User: The target is bacterial bis(5'-nucleosyl)-tetraphosphatase (asymmetrical).

Target sequence: MRQVRACGVILFRKTPHLTYLLLKHRHRFDLPKGHLEEGENDLQCALREMEEETGIPRTDVVLDPTFSYSETYHPVEARFGPEPVEKTLMIYLGWLNRDRPLKLTEHVGYEWRLWTPPHHIQRYTINPLLAKIEEHFTSNPEVLRVDPPAAS

Starting minibinder sequence: MVYVIIEDEGDYFSVRALDENGKPVPIDPEYAKRLVKAKTLEEVKAILREWLSSKGYSESEYEILVE

Structure prediction before any mutation:
Amino acid sequence: MRQVRACGVILFRKTPHLTYLLLKHRHRFDLPKGHLEEGENDLQCALREMEEETGIPRTDVVLDPTFSYSETYHPVEARFGPEPVEKTLMIYLGWLNRDRPLKLTEHVGYEWRLWTPPHHIQRYTINPLLAKIEEHFTSNPEVLRVDPPAAS
Amino acid sequence: MVYVIIEDEGDYFSVRALDENGKPVPIDPEYAKRLVKAKTLEEVKAILREWLSSKGYSESEYEILVE
């Protein structure tokens, strides 16, 4: 069975409220993500796909090195032919440190959704991802701390 | 009960089927060949309903989810 990897980022903002980014397709919500390219590692792929799909440069984002989400499933997808593939999806947690409008390429819209667990947005991927993030915030409350710009 | 998940990826559709225990249910190759050529969600759904009917499932024995 062919093995493929896709990588993406769920983006959060802390201020003025804790929010996370959902992209919109015609029929569902999505995250900026895409397939690994030759020569990339997972983090490089996730940041490239974020840049391509949202216009947010990676220099505006701080990834949490202690969080990742993975799932493996077996879809049929046209780019790989009629045989199912073993697809591993990796999602990293990113903090956006600068407010700016998005420049979408393939999505029809986006929204910054208020963090209000428990989440019942989309049964596969998004709900379990947000549940894992909730556990992560509970276990690591320091990641939610907002530091003043001159607080040195 | 079979859950069929369709994800609209923009340029293509990603399709999988699971049983009630979350295990993959293989899509028969002749239907998979049609799925990879489909261009609309309605085409994908129609092909999947034909496949599920060919396996003997009534409409109450499956759910098609668009995510």

Reply: All structures and outcomes here come from computation, and none has been measured in an experiment.

User: The starting design is our reference. What happens with Glu7Lys and Ala32Leu? The binder's Glu7, on strand 1, lies against target Arg28, and Ala32, on helix 1, against target Pro82.

Reply: This variant is predicted to bind worse. Lys7 sits near the target's Lys33, and Leu32 touches target Val76 instead of Pro82. Repulsion between the lysines is a plausible cause, though either edit could be responsible.

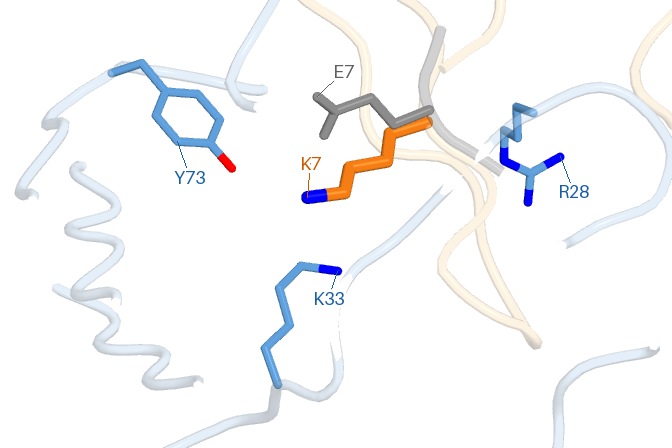
Glu7Lys near target Arg28, Lys33 and Tyr73, with the old side chain in gray, the new one in orange and target residues in blue. In every panel, a dashed line is a polar contact in that particular model; the text follows the consensus of the predictions, so the two can differ.

User: What about Ile5Lys alone? Ile5, on strand 1, rests against target Tyr124.

Reply: Predicted binding is worse. Lys5 still reaches Tyr124, but the binder's Leu18 loses contact with it, although binder Phe13 gains a backbone hydrogen bond to target Ala78. A branched hydrocarbon probably suits the aromatic ring better than a flexible, charged side chain.

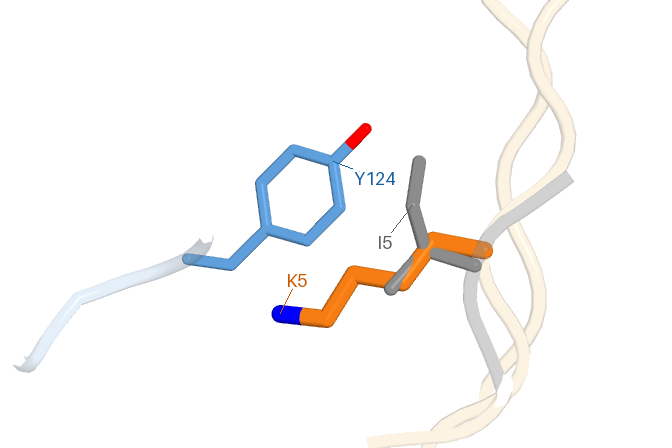
Ile5Lys beside target Tyr124.

User: And Glu9Gln with Ala32Ile? Glu9, in a loop, forms a salt bridge with target Arg28 while sitting near the like charge of target Asp30. Ala32 touches Pro82.

Reply: The pair is predicted to bind far worse. Gln9 only grazes target His35 and Lys87. Ile32 contacts Val76 and Pro82, while the binder's Lys33 loses Pro82. The missing salt bridge may matter, but so may the added bulk on the helix.

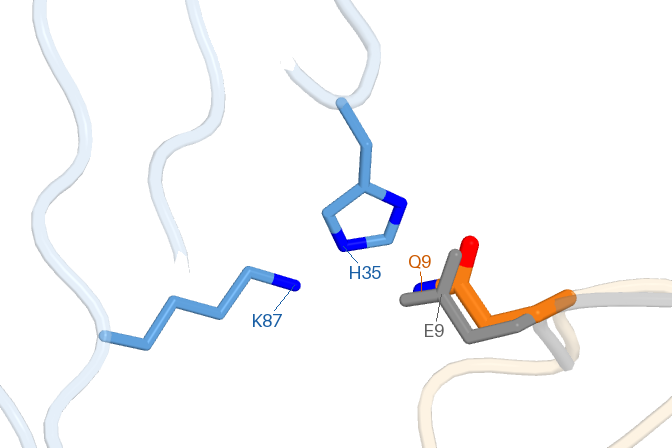
Glu9Gln near target His35 and Lys87, with the old binder overlaid on the new pose.

User: How do Ile5Phe and Val66Arg fare? Ile5 meets Tyr124, and Val66, on strand 3, meets target His27.

Reply: They are expected to bind worse. Phe5 keeps the Tyr124 contact, but Arg66 merely brushes target Arg26 and His27, and the binder's Glu67 loses target Gln122. Phe13 gains its backbone bond to Ala78. Arginine may be unwelcome on this basic stretch, though its effect cannot be separated from that of Phe5.

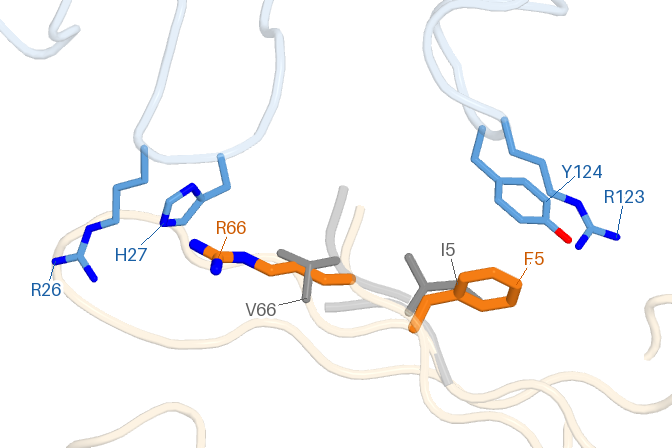
Ile5Phe and Val66Arg with target Arg26, His27, Arg123 and Tyr124.

User: Suppose we combine Ile5Glu, at the Tyr124 contact, with Val15Trp. Val15, on strand 2, shares a backbone hydrogen bond with target Val76.

Reply: The prediction is for far worse binding. Glu5 trades Tyr124 for a salt bridge with Arg28. Trp15 keeps the backbone bond and leans on Val76 and Ala78. Despite some gains elsewhere, binder Ser14 loses its hydrogen bond to target Glu77, and Glu67 loses both Gln122 and its bond to the Tyr124 backbone. The new contacts apparently fail to repay the looser hold around Tyr124.

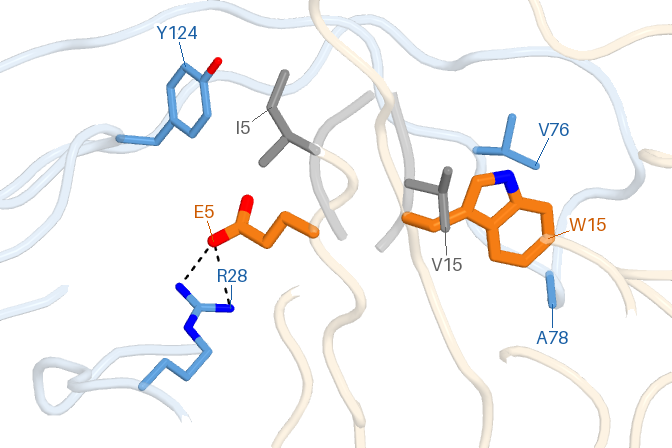
Val15Trp and Ile5Glu with target Arg28, Val76, Ala78 and Tyr124.

User: What of Ser14Glu with Ile27Glu? Ser14, on strand 2, touches and hydrogen-bonds to Glu77. Ile27, in a loop, just skims Val76.

Reply: This variant is predicted to bind far worse, and its placement is too uncertain to read contacts from. An acid facing Glu77 could be repelled, and a charge near Val76 could also be costly.

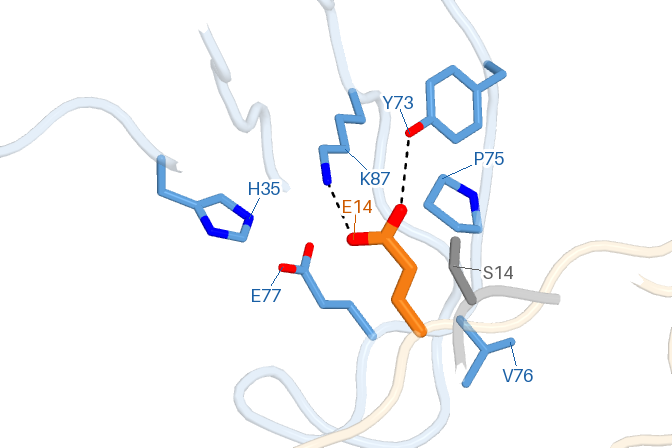
Ser14Glu with target His35, Tyr73, Pro75, Val76, Glu77 and Lys87.

User: And Ser14Asn alone, at that same Glu77 contact?

Reply: Predicted binding is about the same. Asn14 stays against Glu77 but hydrogen-bonds to the Ala78 backbone, while the binder's Tyr12 shifts from Glu77 to Ala78. One neutral polar side chain seems able to stand in for another here.

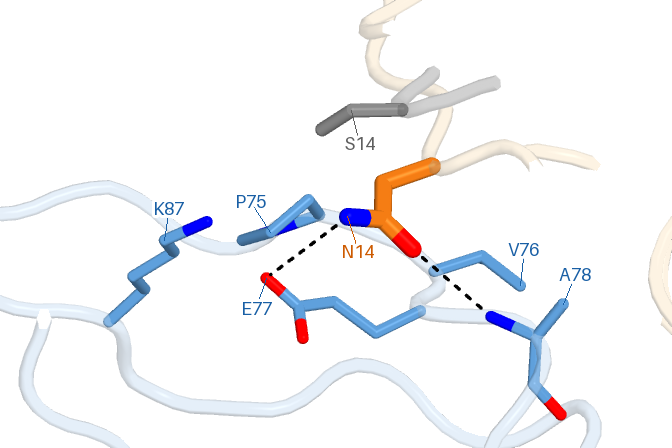
Ser14Asn with target Pro75, Val76, Glu77, Ala78 and Lys87.

User: How about Ile5Tyr with Glu67Ile? Ile5 touches Tyr124. Glu67, the binder's C-terminal residue, lies along target Gln122, Arg123 and Tyr124, hydrogen-bonds to the backbone of the latter two, and bonds to Arg28 through its own backbone.

Reply: Far worse binding is predicted, with no reliable placement of the binder. Isoleucine has no side-chain oxygens to accept hydrogen bonds from the target backbone, which is a likely cost, but Tyr5 may contribute too.

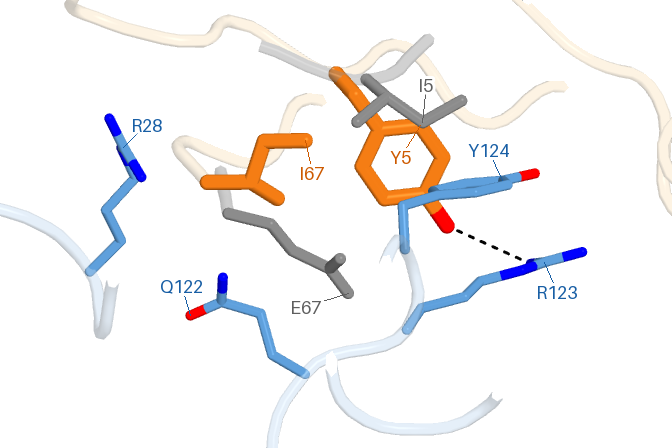
Glu67Ile and Ile5Tyr with target Arg28, Gln122, Arg123 and Tyr124.

User: What do Lys33Arg and Leu41Tyr do? The binder's Lys33, on helix 1, touches Pro82, and Leu41, on helix 2, grazes His27.

Reply: They leave predicted binding roughly unchanged. Arg33 keeps Pro82, Tyr41 finds no lasting partner, and Phe13 gains its backbone bond to Ala78. Either long basic side chain can presumably lie against the proline ring.

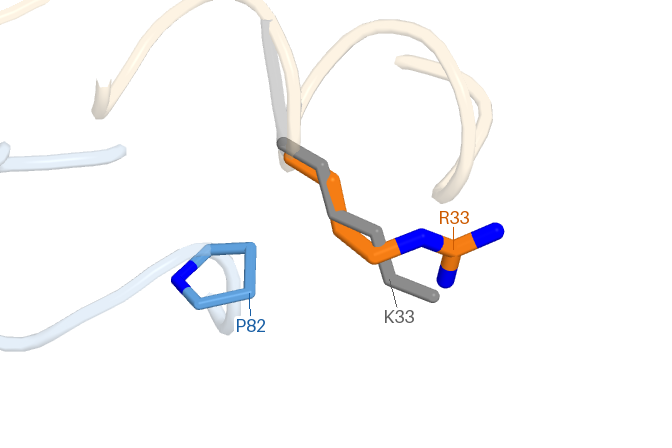
Lys33Arg beside target Pro82.

User: What about Asp11Met? Asp11 sits in a loop without any consistent target contact.

Reply: The variant is predicted to bind about as well as the reference. Met11 has no regular partner either, which probably explains the tolerance. Nearby, Tyr12 gains a hydrogen bond to target Arg79 and Phe13 one to Ala78, while Ser14 loses its bond to Glu77.

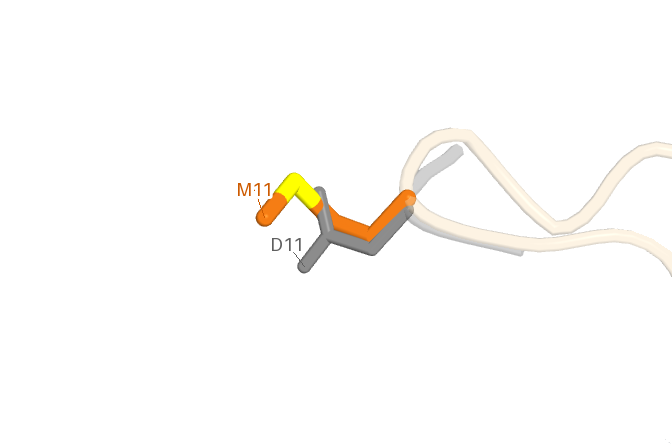
Asp11Met, with the old binder overlaid on the new pose and no target residue near enough to draw.

User: And Ile5Ser with Glu9Gln, changing the residues that touch Tyr124 and form a salt bridge with Arg28?

Reply: Together they are predicted to bind far worse. Ser5 still meets Tyr124, but Gln9 holds no stable contact, and Glu67 loses its bond to the Tyr124 backbone. Gains at binder Tyr12, Phe13 and Arg16 do not compensate. Both variants containing Gln9 fare badly, suggesting the charge matters, although neither tests it alone.

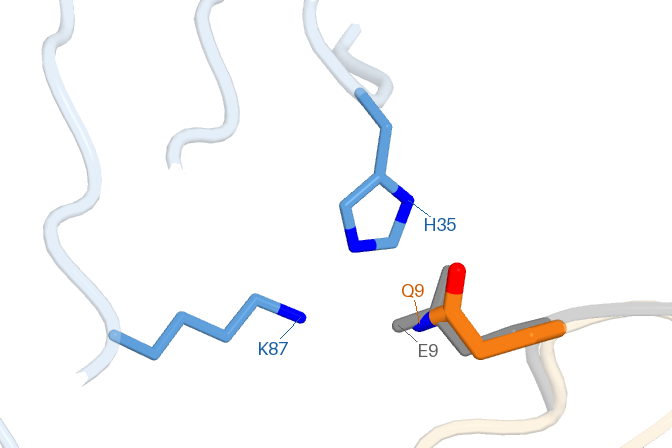
Glu9Gln near target His35 and Lys87, with the old binder superimposed on the new pose.

User: Does Asp11Glu, at that unengaged loop position, make a difference?

Reply: Predicted binding hardly moves. The longer acid still finds no dependable partner on the target.

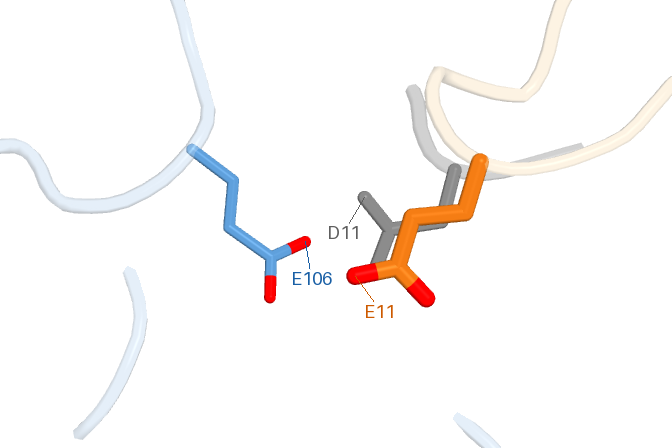
Asp11Glu with target Glu106.

User: What about Phe13Tyr? Phe13, on strand 2, lightly brushes Val76, Glu77 and Ala78.

Reply: Binding is expected to stay much the same. Tyr13 makes the same faint contacts, so the added hydroxyl seems to offer the target nothing.

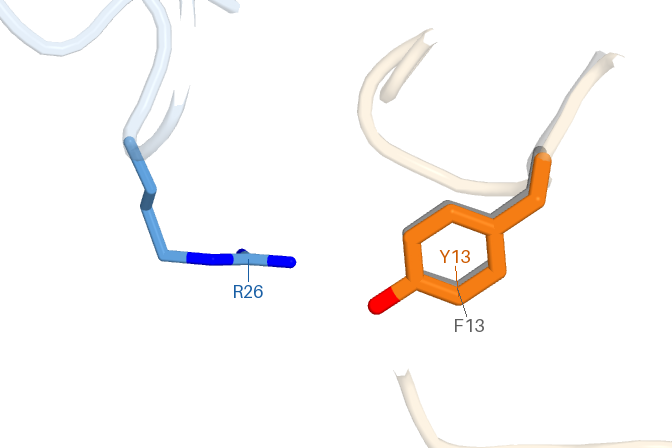
Phe13Tyr with target Arg26.

User: How do Tyr3His and Tyr12Gly fare? Tyr3, on strand 1, skims Arg123 and Tyr124. Tyr12, in a loop, lies against Glu77 and Arg79.

Reply: This variant is predicted to bind better and becomes the reference. His3 settles against Arg123 and Tyr124 and hydrogen-bonds to Tyr124. Gly12 only grazes Ala78, but Asp11 now forms a salt bridge with Arg79, and Phe13 makes its backbone bond to Ala78. The smaller histidine may fit more closely, and glycine may let the loop adjust, but the credit cannot be divided.

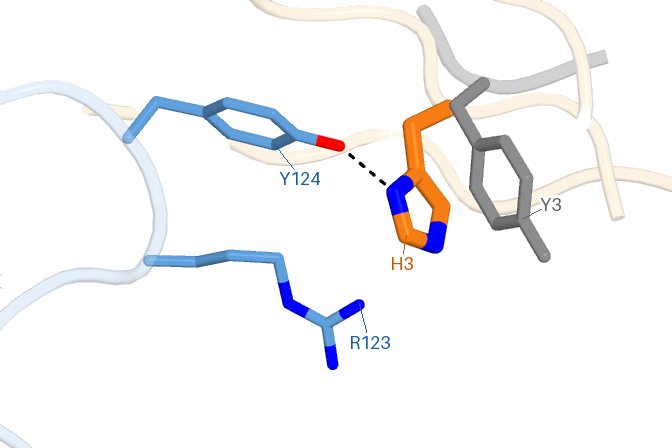
Tyr3His with target Arg123 and Tyr124.

User: With His3 and Gly12 in place, what does Arg16Trp do? Here Arg16, on strand 2, forms a salt bridge with target Glu71 and touches target Tyr73 and Pro75.

Reply: Predicted binding is better, so Trp16 joins the reference. It gives up the salt bridge but keeps Tyr73 and Pro75 and reaches target Thr125. Binder Glu7 gains a salt bridge with Arg28 and a hydrogen bond to Tyr73, while His3 eases off Arg123 and Asp11 off Arg79. The broad indole probably covers this tyrosine and proline surface better than arginine does.

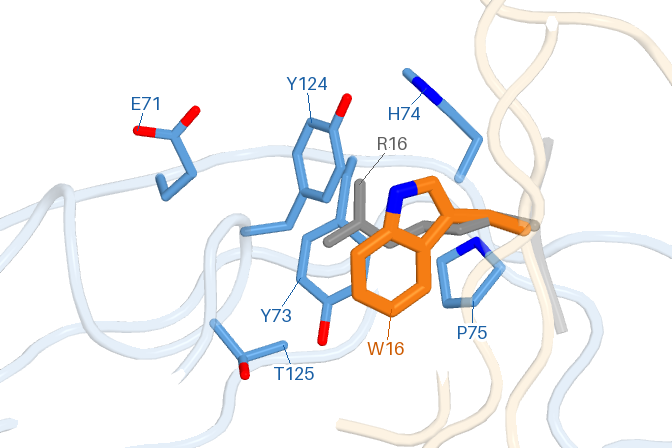
Arg16Trp with target Glu71, Tyr73, His74, Pro75, Tyr124 and Thr125.

User: What about Val66Tyr with Glu67Tyr? Val66 now only brushes His27. Glu67 lies along Gln122 to Thr125, hydrogen-bonding to the backbone of Arg123, Tyr124 and Thr125, to the Thr125 side chain and, through its own backbone, to Arg28.

Reply: The variant is predicted to bind far worse, so the reference stays. Tyr66 rests on His27. Tyr67 touches Arg28 and Gln122 and bonds through its backbone to His27 and Arg28, but the network with Arg123 to Thr125 disappears. Glu7 also loses Tyr73 and Thr125, and Phe13 its bond to Ala78. As with Glu67Ile, losing the carboxylate is a likely cause, though neither variant isolates it.

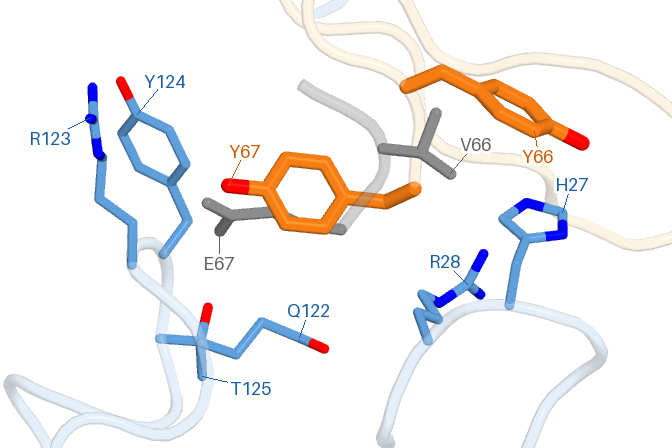
Glu67Tyr and Val66Tyr with target His27, Arg28, Gln122, Arg123, Tyr124 and Thr125.

User: Which design is best overall?

Reply: The one carrying Tyr3His, Tyr12Gly and Arg16Trp. It is predicted to bind far better than the start, and its interface is modelled with confidence.

Final sequence: MVHVIIEDEGDGFSVWALDENGKPVPIDPEYAKRLVKAKTLEEVKAILREWLSSKGYSESEYEILVE

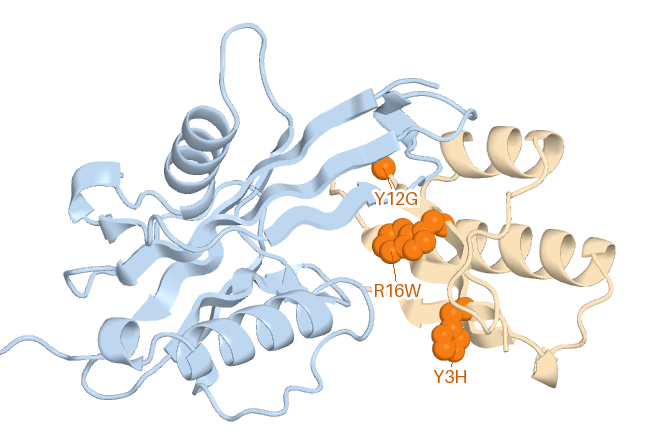
The whole final complex, with the target in pale blue, the binder in pale orange and side chains that differ from the start as orange spheres.

User: What does this target want from a binder?

Reply: The predictions favor a strand whose backbone, at binder positions 13 and 15, pairs with target Ala78 and Val76, followed by a large aromatic at 16 covering Tyr73, Pro75 and Thr125. Target Tyr124 suits the hydrophobic company of binder Ile5, Leu18 and Leu65, with a hydrogen bond from His3, which is favored together with Gly12.

They also favor acids at binder positions 7, 9 and 67. In the final design, Glu7 pairs with Arg28, Glu9 with Lys87, and Glu67 bonds to the target loop from Arg123 to Thr125. Binder Ala32, Lys33 and Val36 cover Pro82, with arginine also tolerated at 33. Position 14 accepts neutral serine or asparagine, and 13 accepts phenylalanine or tyrosine.

The predictions argue against lysine at 5. With less certainty, because these edits come in pairs, they also disfavor other replacements of Ile5, removing the acids at 7, 9 or 67, adding acids at 14 and 27, and bulkier residues at 15, 32 or 66.